# Editing a minibinder against a Mesorhizobium hydrogenase expression/formation protein

Target sequence, possibly a single domain of the protein: MPSYLVRVLREQMRLPIVDEASIDTFLAPAADKAEHAILFFTGDPALRPEADDVAVVLPELLRAFPGRVRGAIVLRAAEDKLKPRFNVVVMPSLVVTRGAQPLGVIGKIRDWSEYMEKIGNWLSADAPVMAASGGSKVEITHAGNQIAR

Starting binder: SVEELLKKEKKTEKDMEIIIRYYLGKARSILTPERIARTERNLLIAFRKGVMTAQDVVEYLEEILKVAEGKLSRAVLEVYLNILARAAKEAQ

Predicted complex (target, then binder):
């Protein structure tokens, strides 16, 4: 990568790194922080060279949704433990969340228009939450029975 | 020739215009004529304003041309074009 682009991207990409211990603090709601987040699961760069391309794309994606989304990189050592919670199957992946709730996953490198379309849709107020493993959804069950917590 | 211009120690803005057009001539399969013209203009602004050195411009052009060889994703090309456009706009 050209030295000019390295300099610009380093200045633009100062994202926090999160792990099992810190991710809920990062995702917690706060009055002065965007409600949504993008979590970057990189995978092993030696096995997943397209992770470098996603690393270049992510800061520009954050810039395309100013004030609406926060970004973080998932620590490599924490990826295997966090993948099931966020429905990550392939690497690299970007996960879009509302608070701690995953809204969608974009695996591998994609065209710019696909990022913009999917992320824009997930940032809308009507975006459905991803089904968790086992199909459970937060606070919504059958209306004929009382909700168990 | 472009090879001789690339070897010059100090390149003028006219030298850079020739060099940029040479490289962008190879980009017709990956960029529209309008985007090629905009990229040329932005590179000349960045060079003239001192945001990018002659070496920076050449390396940038070599990098974006990797898309034509399948060695760089189109998503990354869009990012690089946005970075350049922003730098040129801010330099003016």
């Amino acid at each position: 990568m050209p030295s000019y682009l390295v300099r610009v991207l380093r200045e633009q990409m100062r994202l926090p790194i999160v792990d099992e211990a810190s991710i809920d603090t990062f995702l917690a709601p706060a009055a002065d922080k965007a409600e949504h987040a993008i979590l970057f699961f990189t995978g092993d760069p030696a096995l997943r060279p397209e992770a470098d391309d996603v690393a270049v794309v992510l800061p520009e994606l954050l810039r395309a949704f100013p004030g609406r989304v926060r970004g973080a990189i998932v620590l490599r050592a924490a990826e295997d433990k966090l993948k099931p919670r966020f429905n990550v199957v392939v690497m690299p992946s970007l996960v879009v969340t509302r608070g701690a709730q995953p809204l969608g996953v974009i695996g591998k490198i994609r065209d710019w228009s696909e990022y913009m379309e999917k992320i824009g849709n997930w940032l809308s107020a009507d975006a459905p939450v991803m089904a968790a493993s086992g199909g459970s959804k937060v606070e919504i069950t059958h209306a004929g029975n009382q909700i168990a917590r | 020739s472009v090879e001789e211009l690339l070897k010059k120690e100090k390149k003028t803005e006219k030298d850079m215009e020739i060099i940029i057009r040479y490289y962008l001539g190879k980009a017709r399969s990956i960029l529209t004529p309008e985007r090629i013209a905009r990229t040329e203009r932005n590179l000349l602004i960045a060079f003239r304003k001192g945001v990018m050195t002659a070496q920076d411009v050449v390396e940038y052009l070599e990098e974006i041309l990797k898309v034509a060889e399948g060695k760089l994703s189109r998503a990354v090309l869009e990012v690089y074009l946005n970075i350049l456009a922003r730098a040129a706009k801010e330099a003016q």

All structures and binding effects were computed rather than measured.

## D56E

Introducing D56E gave no real shift in predicted binding. Aspartate and glutamate both lay against target Y4 and formed a salt bridge with target R7, so either length of acid seemed to fit. The starting design remained the template.

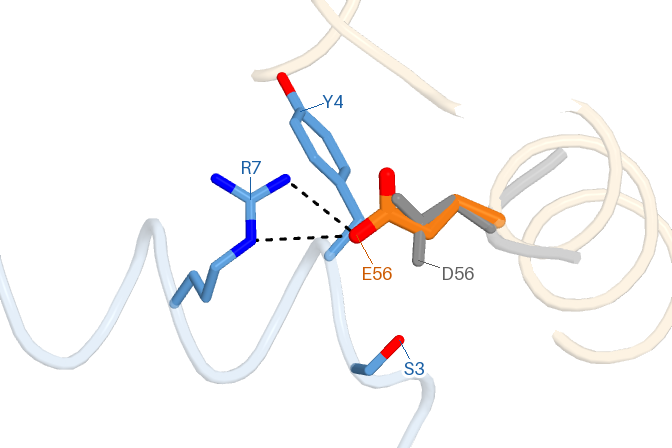
D56E beside target S3, Y4 and R7, with the old side chain gray, the new one orange and target residues blue. Each close-up shows one of several predicted models, with close polar atoms joined by dashes; the description keeps to bonds found in a majority of the models.

## R86W

With R86W applied, predicted binding was sharply reduced. On binder helix 5, R86 had formed a salt bridge with target E60 and rested against target R63 despite their like charges. The variant could not be placed reliably on the target, perhaps because tryptophan removed the charge and added bulk. R86 stayed.

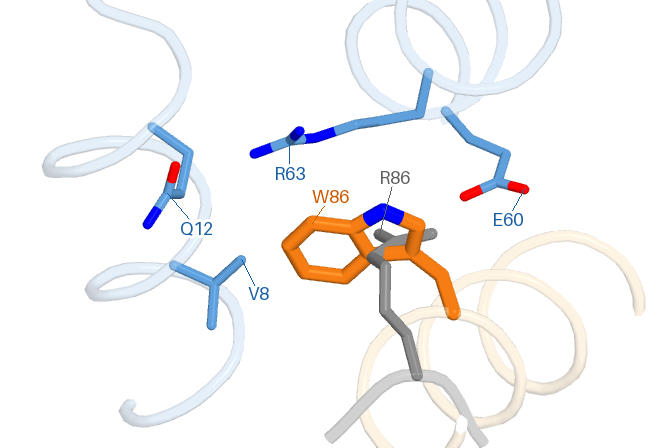
R86W with target V8, Q12, E60 and R63.

## D56E+V76R+N82M

According to the model, D56E+V76R+N82M likely enhanced binding. Binder E56 kept the aspartate's contacts, while R76 stayed against target D53 and V56 and added a salt bridge to D53. Binder N82 had only grazed target E60, whereas M82 lay against target W112. Binder V51 also gained target Y4, and binder S73 reached target D53 and I109. No single edit could be credited from this comparison, and all three entered the template.

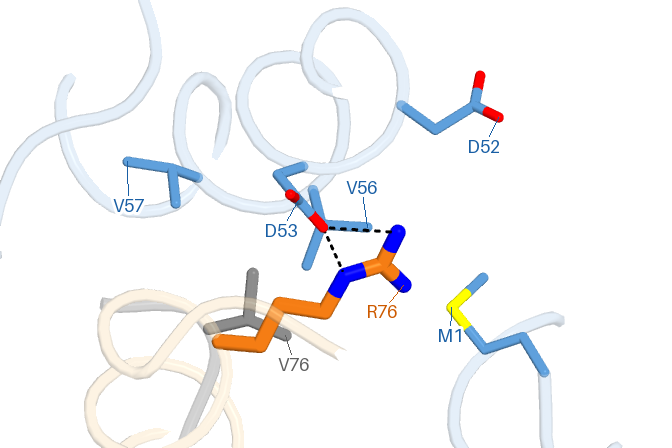
V76R with target M1, D52, D53, V56 and V57.

## M52K

Introducing M52K brought a steep decline in predicted binding. M52, in a binder loop, had rested on target Y4, and the lysine variant had no dependable bound arrangement. A charged tip may have been a poor substitute for methionine beside that ring. The edit was dropped.

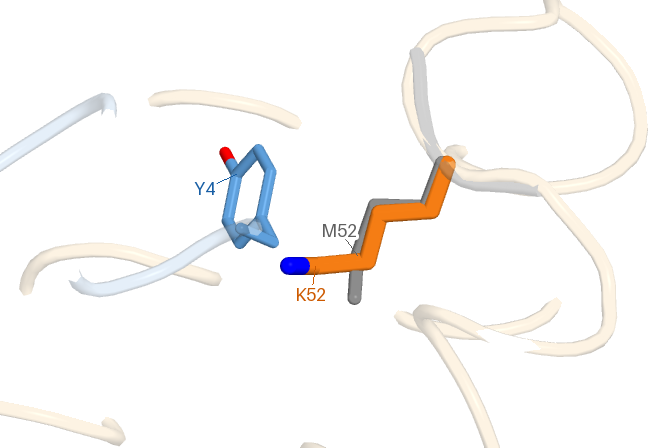
M52K with target Y4, the variant overlaid on the template's pose.

## M82L

With M82L applied, binding was predicted to be maintained. Leucine met target W112 as methionine had, although binder S73 lost target I109. Either nonpolar side chain appeared to suit the tryptophan, and the template kept M82.

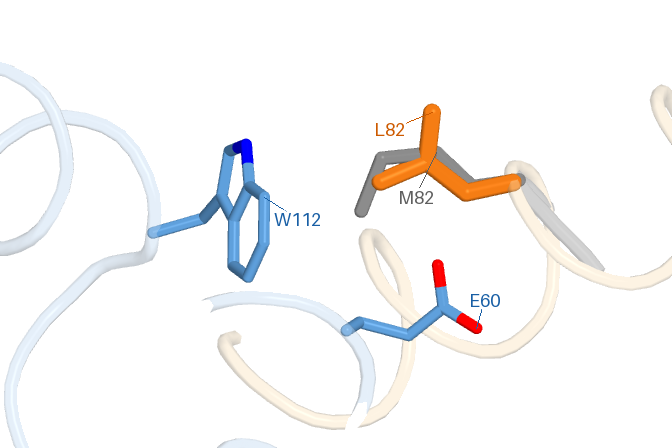
M82L with target E60 and W112.

## R76V

By the model's account, R76V likely enhanced binding. The restored valine gave up the salt bridge but still touched target D53 and V56. Binder Y80 gained target V56, while binder S73 lost target D53 and I109, and binder I83 lost target E60. A compact nonpolar fit may have mattered more here than charge pairing.

This became the template, differing from the start by D56E+N82M. Since D56E alone had been neutral, N82M was the probable source of the earlier gain, at least alongside E56.

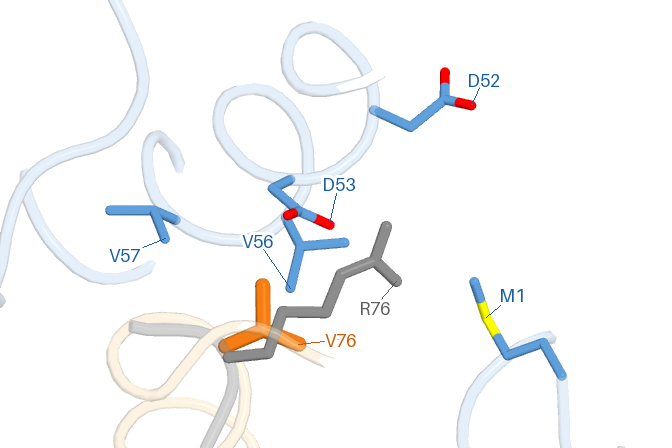
R76V with target M1, D52, D53, V56 and V57.

## Y80I

Introducing Y80I produced a decline in computed binding. On helix 5, tyrosine had spanned target L5 and V56, but isoleucine reached only L5. Among other shifts, binder M52 lost target Y4 and binder E56 lost its salt bridge to target R7. New contacts from binder E59, E63 and S73 apparently did not compensate, suggesting that the larger ring helped seat the binder. Y80 stayed.

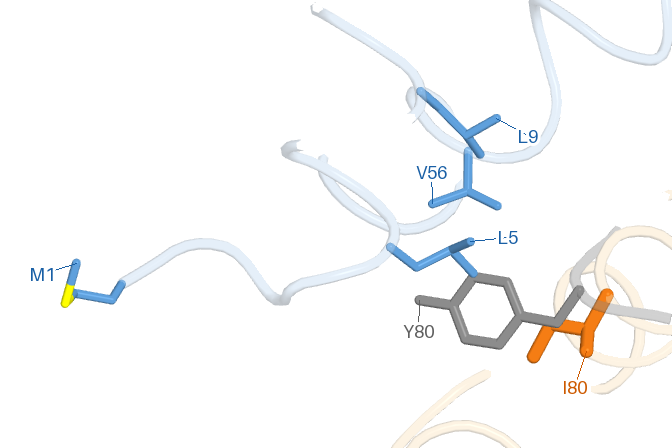
Y80I with target M1, L5, L9 and V56.

## A87F

With A87F applied, modelled binding was reduced. The helix 5 alanine had just brushed target Y4, and phenylalanine found no lasting partner. Binder V79 lost target V56 and binder I83 lost target V8, as though the added bulk had disturbed the helix's fit. The edit was set aside.

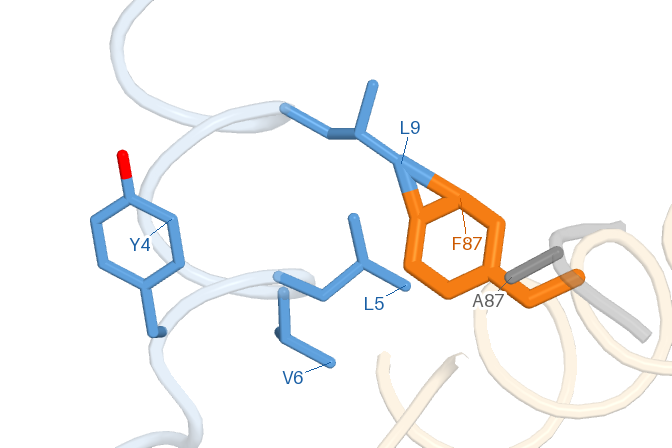
A87F with target Y4, L5, V6 and L9.

## V79T+Y80T+A87G

The model indicated that V79T+Y80T+A87G likely diminished binding greatly. Binder T79 kept target V56, V57 and E60 but lost W112, while binder T80 kept target L5 but lost V56. G87, like alanine, scarcely met target Y4, and binder Y60 lost target L5. Reduced nonpolar surface and a helix-loosening glycine could both have contributed, but the effects were not separable. The template was unchanged.

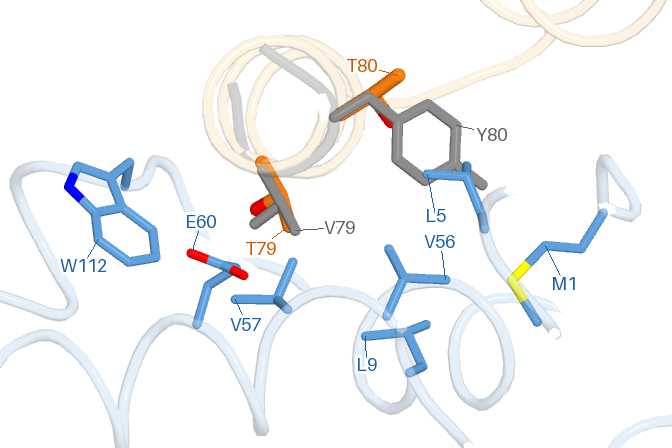
V79T+Y80T with target M1, L5, L9, V56, V57, E60 and W112.

## V76T

Introducing V76T led to weaker predicted binding. Threonine made a hydrogen bond to target D53 in place of valine's packing against target D53 and V56. The two side chains are similar in size, so the result again suggested that nonpolar contact was worth more here than a polar bond. V76 was retained.

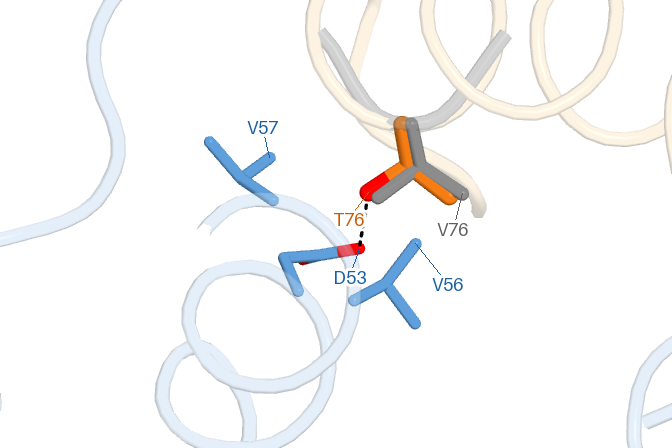
V76T with target D53, V56 and V57.

## E59T+Y60F+M82Y

With E59T+Y60F+M82Y applied, expected binding was much reduced. On binder helix 4, E59 had touched target P2 and hydrogen-bonded to target S3, and Y60 had leaned on target L5. Binder M82 had met target W112. No trustworthy complex emerged for the variant, so contacts could not show which edit was responsible. None was kept.

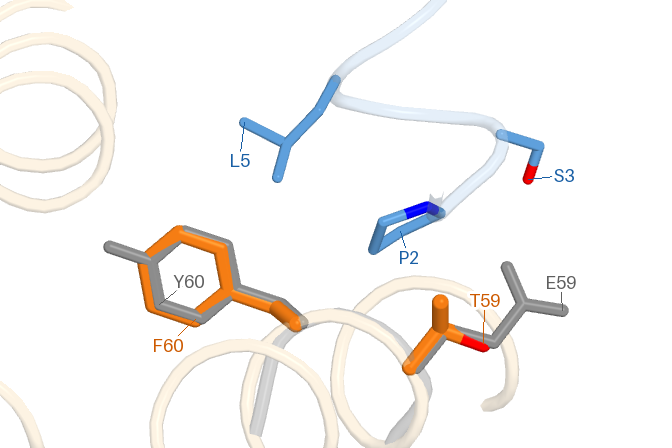
E59T+Y60F with target P2, S3 and L5, the variant overlaid on the template's pose.

## L72K

From what the model said, L72K likely enhanced binding. This binder loop position had made no consistent target contact, and lysine only skimmed target D53. Neighbouring S73, however, gained a backbone hydrogen bond to D53 and contact with target I109. Binder E63 moved from target P2 to L5, and binder E59 lost target P2 and its bond to the target S3 backbone. A positive charge near D53 may have helped settle the loop. The variant became the template.

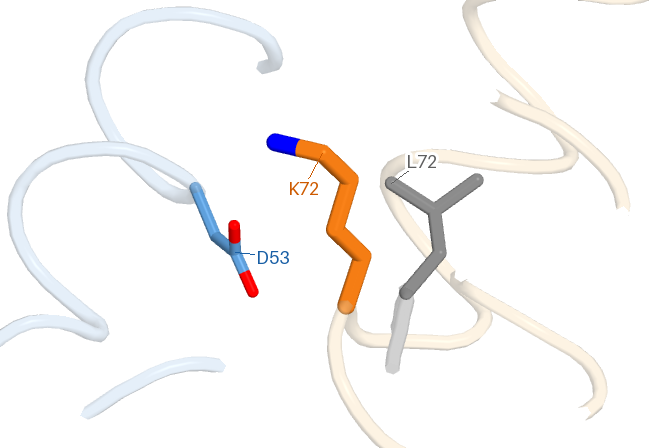
L72K with target D53.

## V79A

Introducing V79A gave a decline in modelled binding. Alanine still touched target V56, V57 and E60 but fell short of W112, and binder V51 lost target Y4, although binder E59 and E63 regained target P2. Valine's branched nonpolar side chain probably filled this site better, and it was kept.

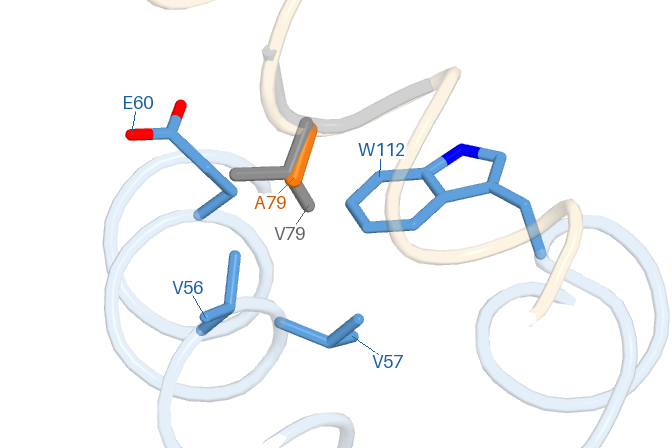
V79A with target V56, V57, E60 and W112.

## R86S

With R86S applied, predicted binding was reduced. Serine lost the salt bridge to target E60 and hardly reached target R63, while binder I83 picked up target Y4. Both a small and a bulky neutral replacement had now fared worse, pointing to arginine's charge and reach. R86 again stayed.

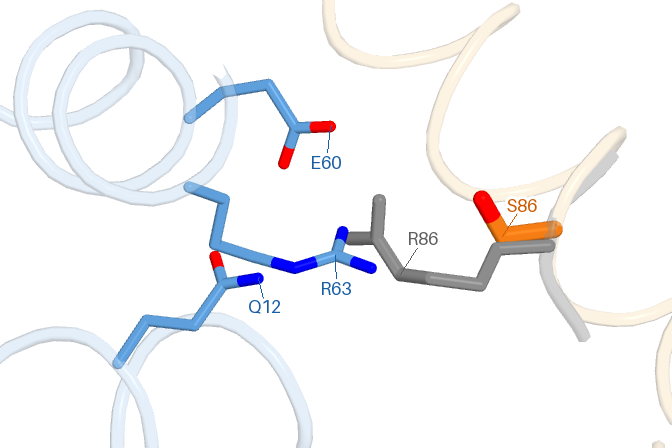
R86S with target Q12, E60 and R63.

## K72M+V76R+Y80I

According to the model, K72M+V76R+Y80I likely diminished binding by a wide margin. Binder M72 still grazed target D53, R76 added a salt bridge to it, and I80 touched target L5 as tyrosine had. Binder E59 and E63 shifted back to target P2. These contacts did not explain so large a loss, though each edit removed a residue favored in an earlier comparison. The variant was discarded.

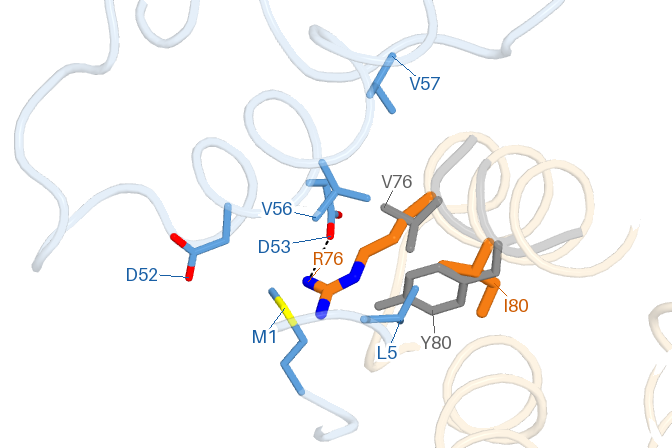
V76R+Y80I with target M1, L5, D52, D53, V56 and V57.

## R74Y

Introducing R74Y brought a decline in predicted binding. Neither side chain at this helix 5 position held a steady contact with the target, so the interface offered no explanation. The template kept R74.

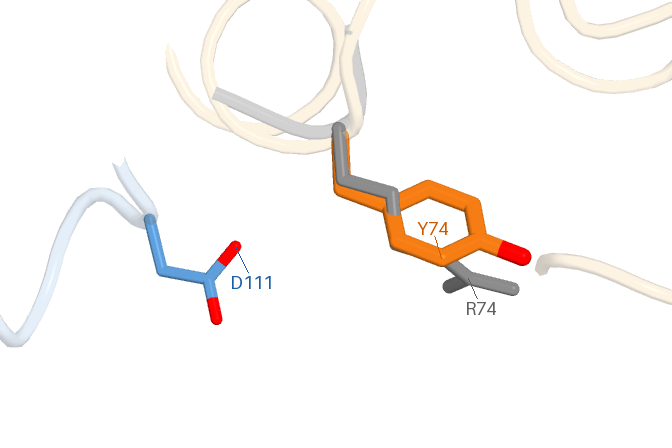
R74Y with target D111.

## The final design and what the target favored

The best design carried D56E+L72K+N82M. Its predicted binding was far better than that of the starting design, and its interface was modelled with confidence.

Final binder: SVEELLKKEKKTEKDMEIIIRYYLGKARSILTPERIARTERNLLIAFRKGVMTAQEVVEYLEEILKVAEGKKSRAVLEVYLMILARAAKEAQ

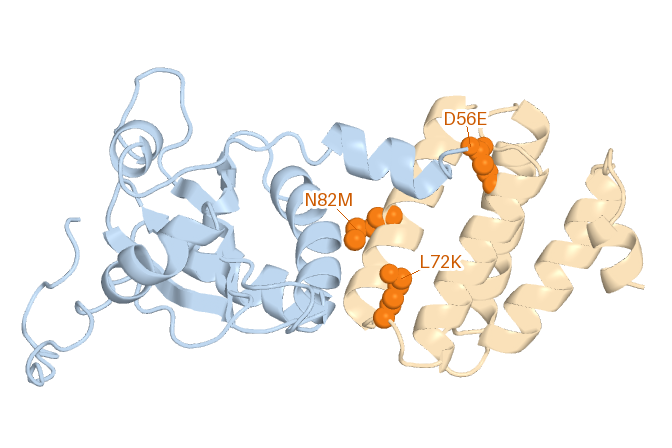
The final complex, with the target pale blue, the binder pale orange and the side chains changed by D56E+L72K+N82M as orange spheres.

The predictions favored a largely nonpolar face on binder helix 5. This meant valine at 76 against target D53 and V56, valine at 79 against target V56, V57, E60 and W112, and tyrosine at 80 against target L5. Methionine or leucine at 82 suited target W112. Binder I83 covered target L5 and V8 but was never varied.

Around that face, the predictions favored arginine at binder 86 for target E60, either acid at binder 56 for target R7, and methionine at binder 52 for target Y4. Lysine at binder 72 was preferred to leucine, possibly because it helped S73 engage target D53. Binder E59, Y60 and E63 lined target S3 and L5, though none was tested alone.

The models argued against polar or charged replacements at binder 76, even when they bonded to target D53. They also disfavored smaller side chains at binder 79 and 80, lysine at 52, neutral replacements at 86, and aromatic bulk at 74 or 87.